The target is the RNA-binding protein KhpA from the Terrabacteria group: MGNFEALIQNLIQPLLSFPQELEVLNLGESDGFYTYCAKVSEADLGRVIGKNGHIAQAIRTILYAMASKEGVKVRLNIESK

The starting binder is a nanobody, numbered sequentially along its chain: QVQLQESGGGLVQAGGSLRLSCAASGSVDGILVMGWYRQAPGKQRELVAAILSSGYTMYANSVKGRFTISRDNAANTVYLQMNSLKPEDTAVYYCNVFILRSSGRLEQYWGQGTQVTVSS

Structure prediction before any mutation:
């Protein structure tokens, strides 16, 4: 199993006004998916989600592309603290 | 509009080295990831190495310890230093760039590819 916490952290952190508040949680495997949750400050949530969810989808697109090359399926939830 | 210019491919004997370069020009603000993929005949294109704007690097297991990715942020150029080359490294190598626009739109660009051939 690959560890994608560092990848997720490095994809999200540059977008944040409060990067010290970023928390990436590995929630484990269920039904063939490895689930992660990125928690950001409330002030940053809108920026990370983006208009019509486009930035969140961009983050997920990159994450999924990297994970599929290692043969694993991942899921990323993005929430405020 | 982004143009990717690859260079550095060629023919080399096993155990040799090559250094690939890819310069991005045009509307290059917002680059999040620069990387290299390769495709051998009859095989799927596979990730070789990637470097994020943060400096974080990733490598395919097959090249770890032999290849080094780096970037020159001022020149928007990514490099792949390939050492201890093996015949199985023979492939067309493609530069790849992800750019996140201020609108939130994610764009992906590919180079035309450069051939690397490693003879035994």
């Amino acid at each position: 199993m690959g560890n994608f916490e560092a990848l997720i952290q490095n994809l999200i952190q540059p977008l944040l006004s409060f990067p010290q508040e970023l928390e990436v949680l590995n929630l484990g495997e269920s039904d063939g998916f490895y689930t992660y949750c990125a928690k950001v400050s409330e002030a940053d949530l809108g920026r990370v989600i983006g208009k019509n969810g486009h930035i969140a989808q961009a983050i997920r697109t990159i994450l999924y592309a990297m994970a599929s090359k290692e043969g694993v399926k991942v899921r990323l939830n993005i929430e405020s603290k | 509009q982004v143009q990717l210019q690859e260079s550095g491919g060629g023919l080399v004997q096993a155990g040799g080295s090559l250094r690939l370069s890819c310069a991005a020009s045009g509307s290059v603000d917002g680059i999040l990831v620069m990387g290299w993929y390769r495709q051998a005949p009859g095989k799927q294109r596979e990730l070789v190495a990637a470097i994020l704007s943060s400096g974080y690097t990733m490598y395919a297991n097959s090249v770890k310890g032999r290849f080094t990715i780096s970037r020159d942020n001022a020149a928007n150029t990514v490099y792949l230093q390939m050492n201890s080359l093996k015949p199985e490294d023979t492939a067309v190598y493609y530069c790849n760039v992800f750019i996140l626009r201020s609108s939130g739109r994610l764009e992906q660009y590919w180079g035309q590819g450069t051939q690397v051939t490693v003879s035994s």

All structures and changes in binding here are computed predictions, and none has been checked by experiment.

Q: Is the CDR2 mutant Y56T predicted to bind more tightly than the template, the best design so far?

A: No, less tightly. Threonine replaces a broad aromatic ring with a short polar side chain. Neither design has a reliable pose, so contacts cannot explain the result.

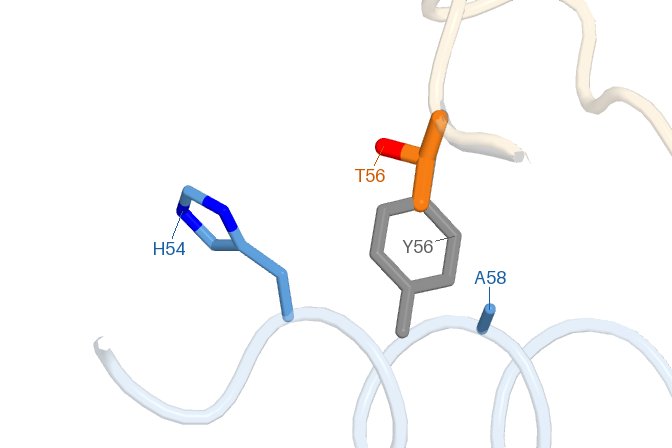
Y56T near target His54 and Ala58, with the old binder overlaid on the new pose, the old side chain gray, the new one orange and target residues blue. Here and below, any dashes link polar atoms that lie close in one sampled model; the text goes by what most predictions agree on, which may be fewer bonds.

Q: What do Y56R and, in CDR3, L106D do to predicted binding?

A: They weaken it. Both put charges in place of largely nonpolar side chains, but the pose stays uncertain and their effects cannot be separated.

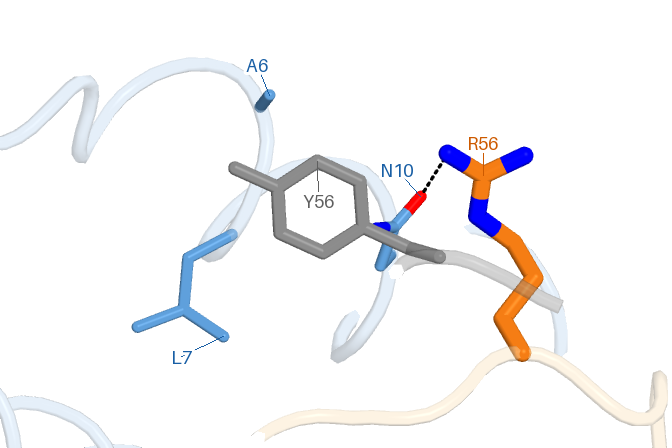
Y56R beside target Ala6, Leu7 and Asn10.

Q: Imagine changing the template only by L52D, in CDR2. How would its computed affinity compare?

A: It would be lower. Aspartate is costly to bury where leucine is not, though without a dependable pose that explanation is a guess.

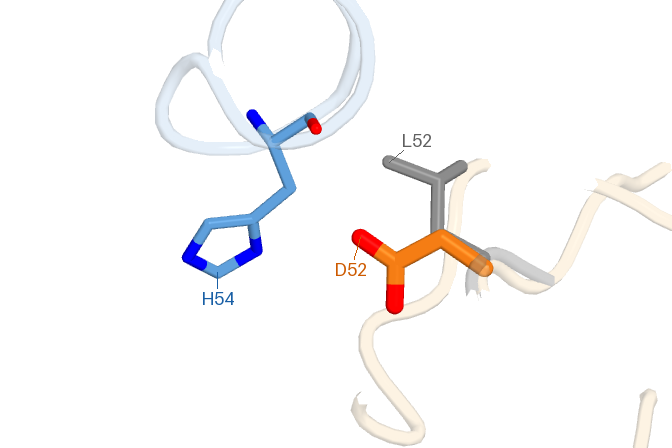
L52D near target His54, with the old binder overlaid on the new pose.

Q: Is Y56S predicted to bind more tightly than the template?

A: No, less tightly. The pose is again unresolved, but threonine and serine both fall short of tyrosine, suggesting that the ring matters more than a hydroxyl.

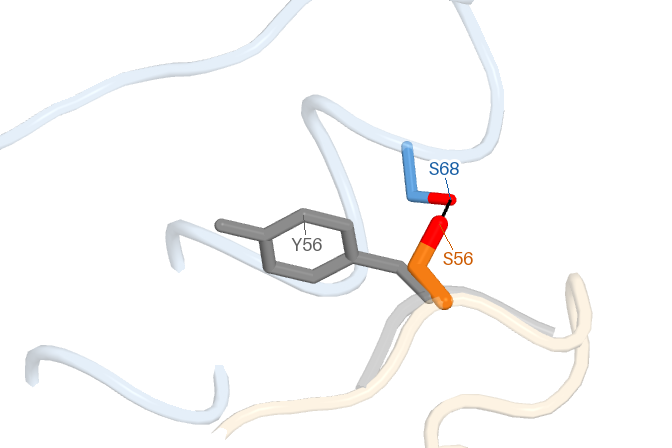
Y56S near target Ser68, with the old binder overlaid on the new pose.

Q: What do S54E, in CDR2, and L106F do to modelled binding?

A: They weaken it. One adds a negative charge and the other aromatic bulk, and no trustworthy pose shows which is responsible.

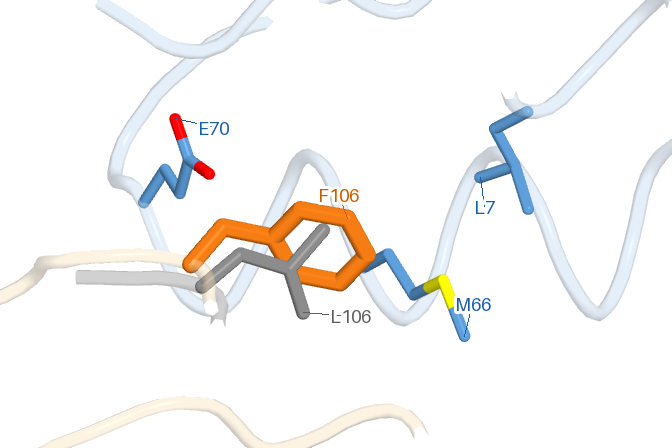
L106F near target Leu7, Met66 and Glu70, with the old binder overlaid on the new pose.

Q: Suppose only G104A, in CDR3, is made. How would predicted affinity compare?

A: It would be higher. A credible pose appears, with binder Ala104 against target Ile55. The added methyl may supply hydrophobic contact or steady the loop. This mutant becomes the template.

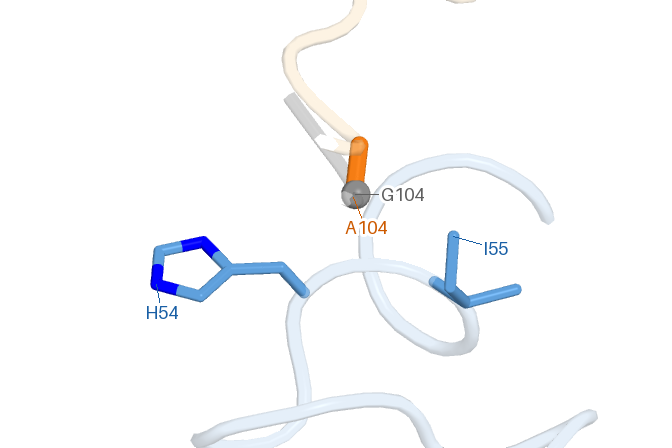
G104A beside target His54 and Ile55.

Q: Is a mutant combining L32Y in CDR1, S54N and Y56W in CDR2, and F98W in CDR3 expected to bind more tightly?

A: Yes, more tightly. Binder Leu32 only grazes target Ile62, whereas Tyr32 packs against target Leu11, Leu15 and Ile62 and hydrogen-bonds to the backbone of Leu11. Tyrosine suits such a spot, offering a ring for nonpolar neighbors and a hydroxyl for the backbone.

Binder Asn54 keeps serine's hydrogen bond to target Asn10, and Trp56 covers target Ala6, Leu7 and Asn10 as tyrosine does. Binder Phe98 rests on target Ile62 and Ala65, while Trp98 spans Ala58, Thr61 and Ile62 of that helix.

The pose also shifts. Binder Glu46 gains a salt bridge to target Lys69, and binder Leu106 reaches target Ile55. Binder Val33 leaves target Ile62 and Met66, and binder Leu52 leaves target Leu7. No single substitution can claim the gain, and all four enter the template.

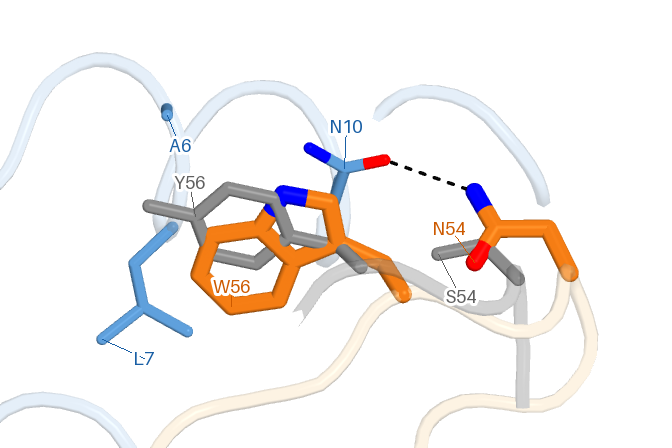
Y56W and S54N beside target Ala6, Leu7 and Asn10.

Q: What do A50G and S53V, both in CDR2, do to predicted binding?

A: They strengthen it. Binder Ser53 only brushes target Pro14, while Val53 packs against it, a natural match of two nonpolar side chains. Binder Gly50 gives up alanine's faint touch on target Met66. Valine is the more obvious contributor, but it is not tested alone. Both are carried forward.

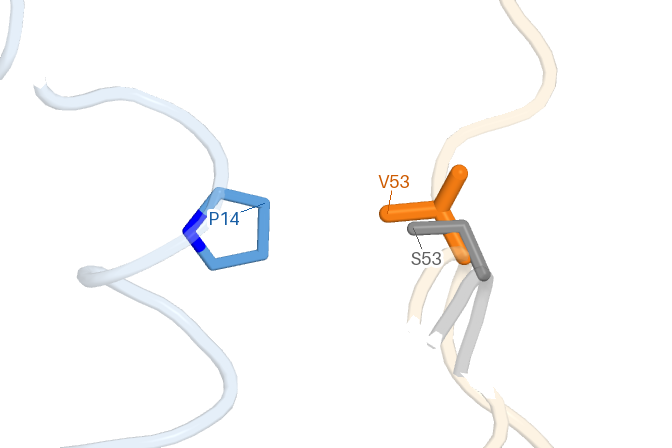
S53V beside target Pro14.

Q: Imagine the template with only L100I, in CDR3. How would its computed affinity compare?

A: It would be lower. Binder Leu100 packs against target Leu15, whereas Ile100 meets target Ile55, and binder Tyr37 loses target Ala65. The two isomers are similarly hydrophobic, so branching nearer the backbone probably fits less well. Leucine stays.

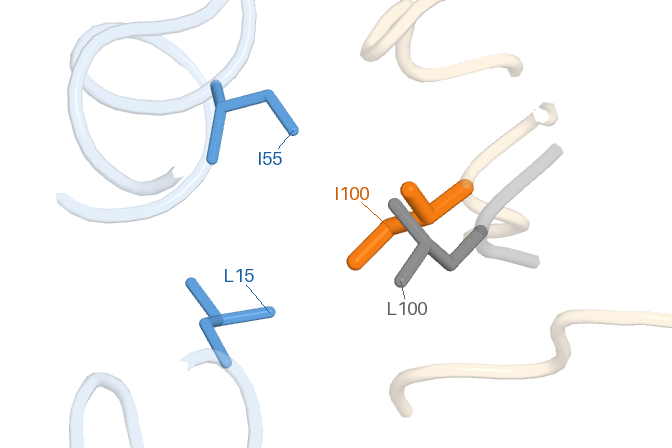
L100I beside target Leu15 and Ile55.

Q: Is the mutant with Y32F, W98L, A104F and L106F predicted to bind more tightly?

A: No, far less tightly. No reliable pose remains. Binder Phe32 lacks the hydroxyl that bonds to the backbone of target Leu11, and Leu98 offers less surface to target Ala58, Thr61 and Ile62. Phenylalanines at binder positions 104 and 106 may crowd target Ile55. Any of these could contribute.

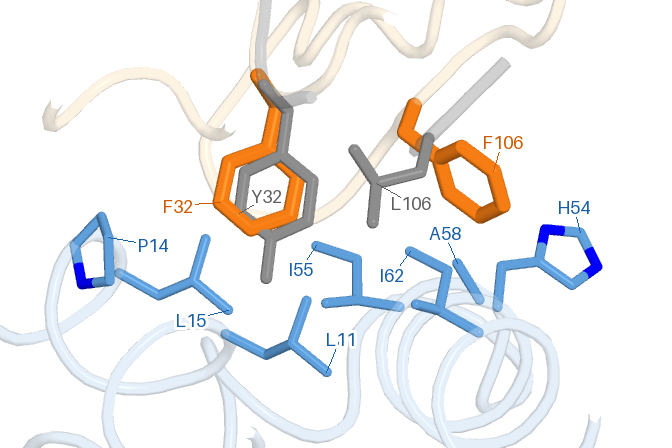
Y32F and L106F among target Leu11, Pro14, Leu15, His54, Ile55, Ala58 and Ile62.

Q: What do W56G and W98F do to modelled binding?

A: They weaken it greatly. The pose becomes uncertain. Glycine removes the binder ring covering target Ala6, Leu7 and Asn10, and phenylalanine shrinks the one over Ala58, Thr61 and Ile62. Lost packing on both helices is a plausible cause.

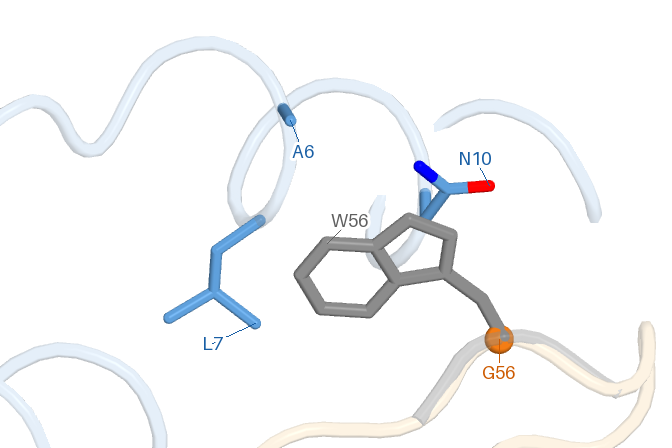
W56G overlaid on the template's pose, beside target Ala6, Leu7 and Asn10.

Q: Suppose the template receives Y32I and L52Q. How would predicted affinity compare?

A: It would be much lower. The model no longer places the binder reliably. Its Ile32 cannot reproduce tyrosine's hydrogen bond, and Gln52 puts a polar amide where leucine packs against target Asn10 and Leu11. Both changes affect contacts with Leu11, which may compound the loss.

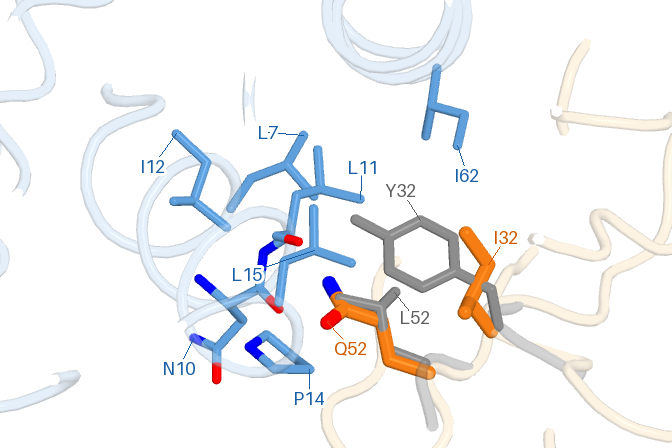
Y32I and L52Q overlaid on the template's pose, near target Leu7, Asn10, Leu11, Leu15 and Ile62.

Q: Is the combination of Y32M, L52H, V53F and W98L expected to bind more tightly?

A: No, far less tightly. Again there is no dependable pose. Binder Met32 lacks tyrosine's ring and hydroxyl, His52 brings polarity toward target Leu11, Phe53 adds bulk at target Pro14, and Leu98 has less to lay over target Ile62. Their individual effects are unknown.

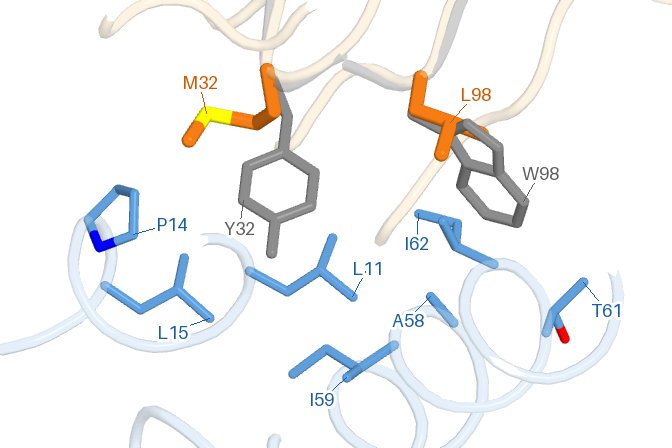
Y32M and W98L overlaid on the template's pose, near target Leu11, Leu15, Ala58, Thr61 and Ile62.

Q: What does A104G do to predicted binding?

A: It strengthens it greatly. Binder Ala104 now only grazes target Gly50 and Ile55, and Gly104 lightly touches target His54, Ile55 and Ala58. The larger changes lie elsewhere. Binder Tyr32 gains packing against target Pro14 and Ile59, and binder Val33 regains target Met66. Binder Glu46 loses its salt bridge to target Lys69, and binder Tyr37 leaves target Ala65.

Glycine's small size or flexibility may let the remodelled interface seat more closely. Since alanine is preferred in the starting design, the choice appears to depend on the surrounding residues. This mutant becomes the template.

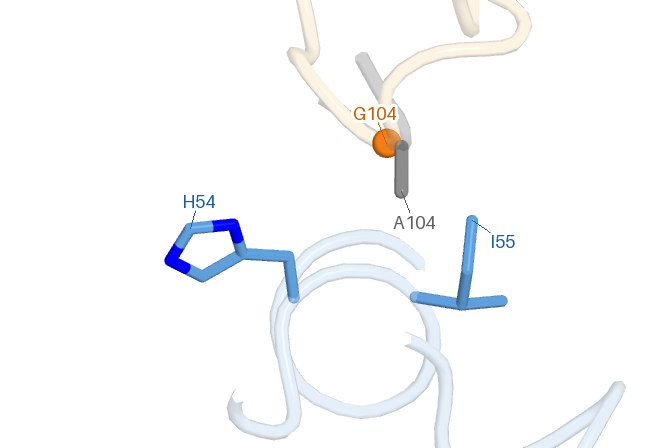
A104G beside target His54 and Ile55, with the old binder overlaid on the new pose.

Q: Imagine making Y32N, G50A, V53N and W56G together. How would computed affinity compare?

A: It would be much lower. The pose is no longer well defined. Short, polar asparagines replace the binder's Tyr32, which lies against target Leu11, Pro14 and Ile59, and its Val53, which also meets Pro14. Binder Gly56 loses the ring over target Leu7, while Ala50 restores a methyl near target Met66. Lost nonpolar surface is a likely cause, though no substitution is isolated.

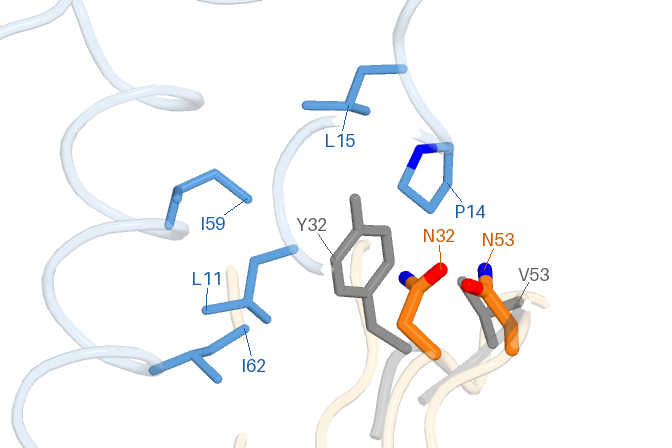
Y32N and V53N overlaid on the template's pose, near target Leu11, Pro14, Leu15, Ile59 and Ile62.

Q: Is G104L predicted to bind more tightly than the template?

A: No, far less tightly. Glycine's light contacts with target His54, Ile55 and Ala58 give way to equally light ones with Arg47, Gly50, Lys51 and Ile55, and the pose shifts. Binder Tyr32 loses target Pro14 and Ile59, and binder Val33 loses target Met66. Binder Glu46 recovers its salt bridge to target Lys69, which binder Ala60 also contacts, but this does not compensate. Leucine's bulk probably displaces the binder from its better seating.

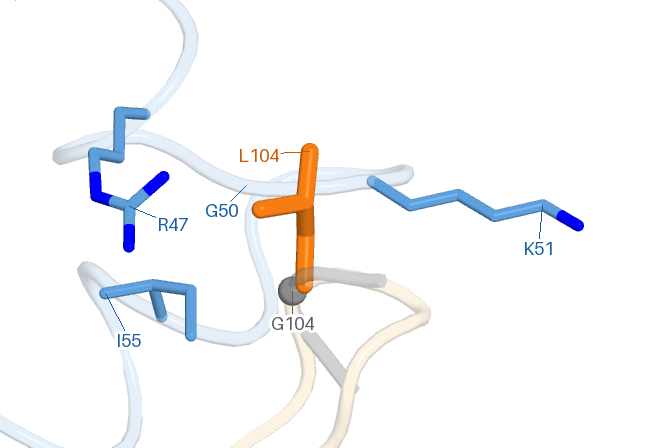
G104L near target Arg47, Gly50, Lys51 and Ile55, with the old binder overlaid on the new pose.

The best design is the A104G mutant, which differs from the start by L32Y, A50G, S53V, S54N, Y56W and F98W and is predicted to bind far more tightly: QVQLQESGGGLVQAGGSLRLSCAASGSVDGIYVMGWYRQAPGKQRELVAGILVNGWTMYANSVKGRFTISRDNAANTVYLQMNSLKPEDTAVYYCNVWILRSSGRLEQYWGQGTQVTVSS

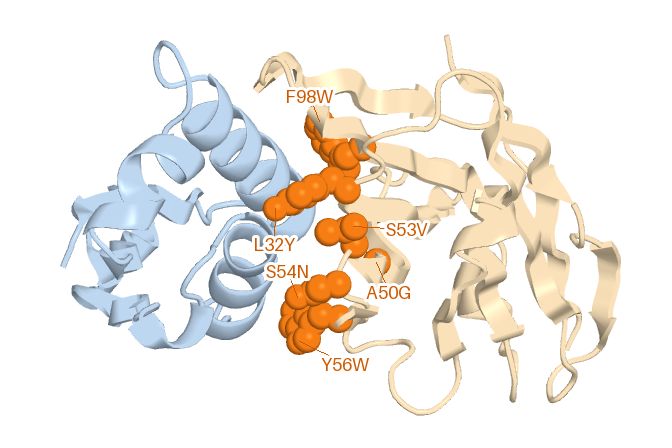
The final complex, with the target pale blue, the binder pale orange and side chains that differ from the start shown as orange spheres.

The predictions favor a binder that covers two largely nonpolar helical stretches of KhpA. Binder Tyr32 bridges them, packing against target Leu11, Pro14 and Ile59 and hydrogen-bonding to the Leu11 backbone. Every mutant that replaces it fares far worse, although each carries other substitutions.

Along the first stretch, the models favor a large aromatic at binder position 56 over target Ala6, Leu7 and Asn10, leucine at 52 against Leu7, Asn10 and Leu11, and valine at 53 against Pro14. Binder Asn54 adds hydrogen bonds to target Asn10 and Gln13. Along the second, they favor tryptophan at binder position 98 over target Thr61 and Ile62, with leucines at 100 against Ile55 and at 106 against Ala58, Thr61 and Ile62. Binder Val33, Met58 and framework Leu47 surround target Met66.

Position 104 of the binder does best when small, with glycine preferred in the final interface. The predictions argue against bulk there, isoleucine at 100, polar or charged residues at 52, small ones at 56, and trading hydrophobic packing for the salt bridge to target Lys69.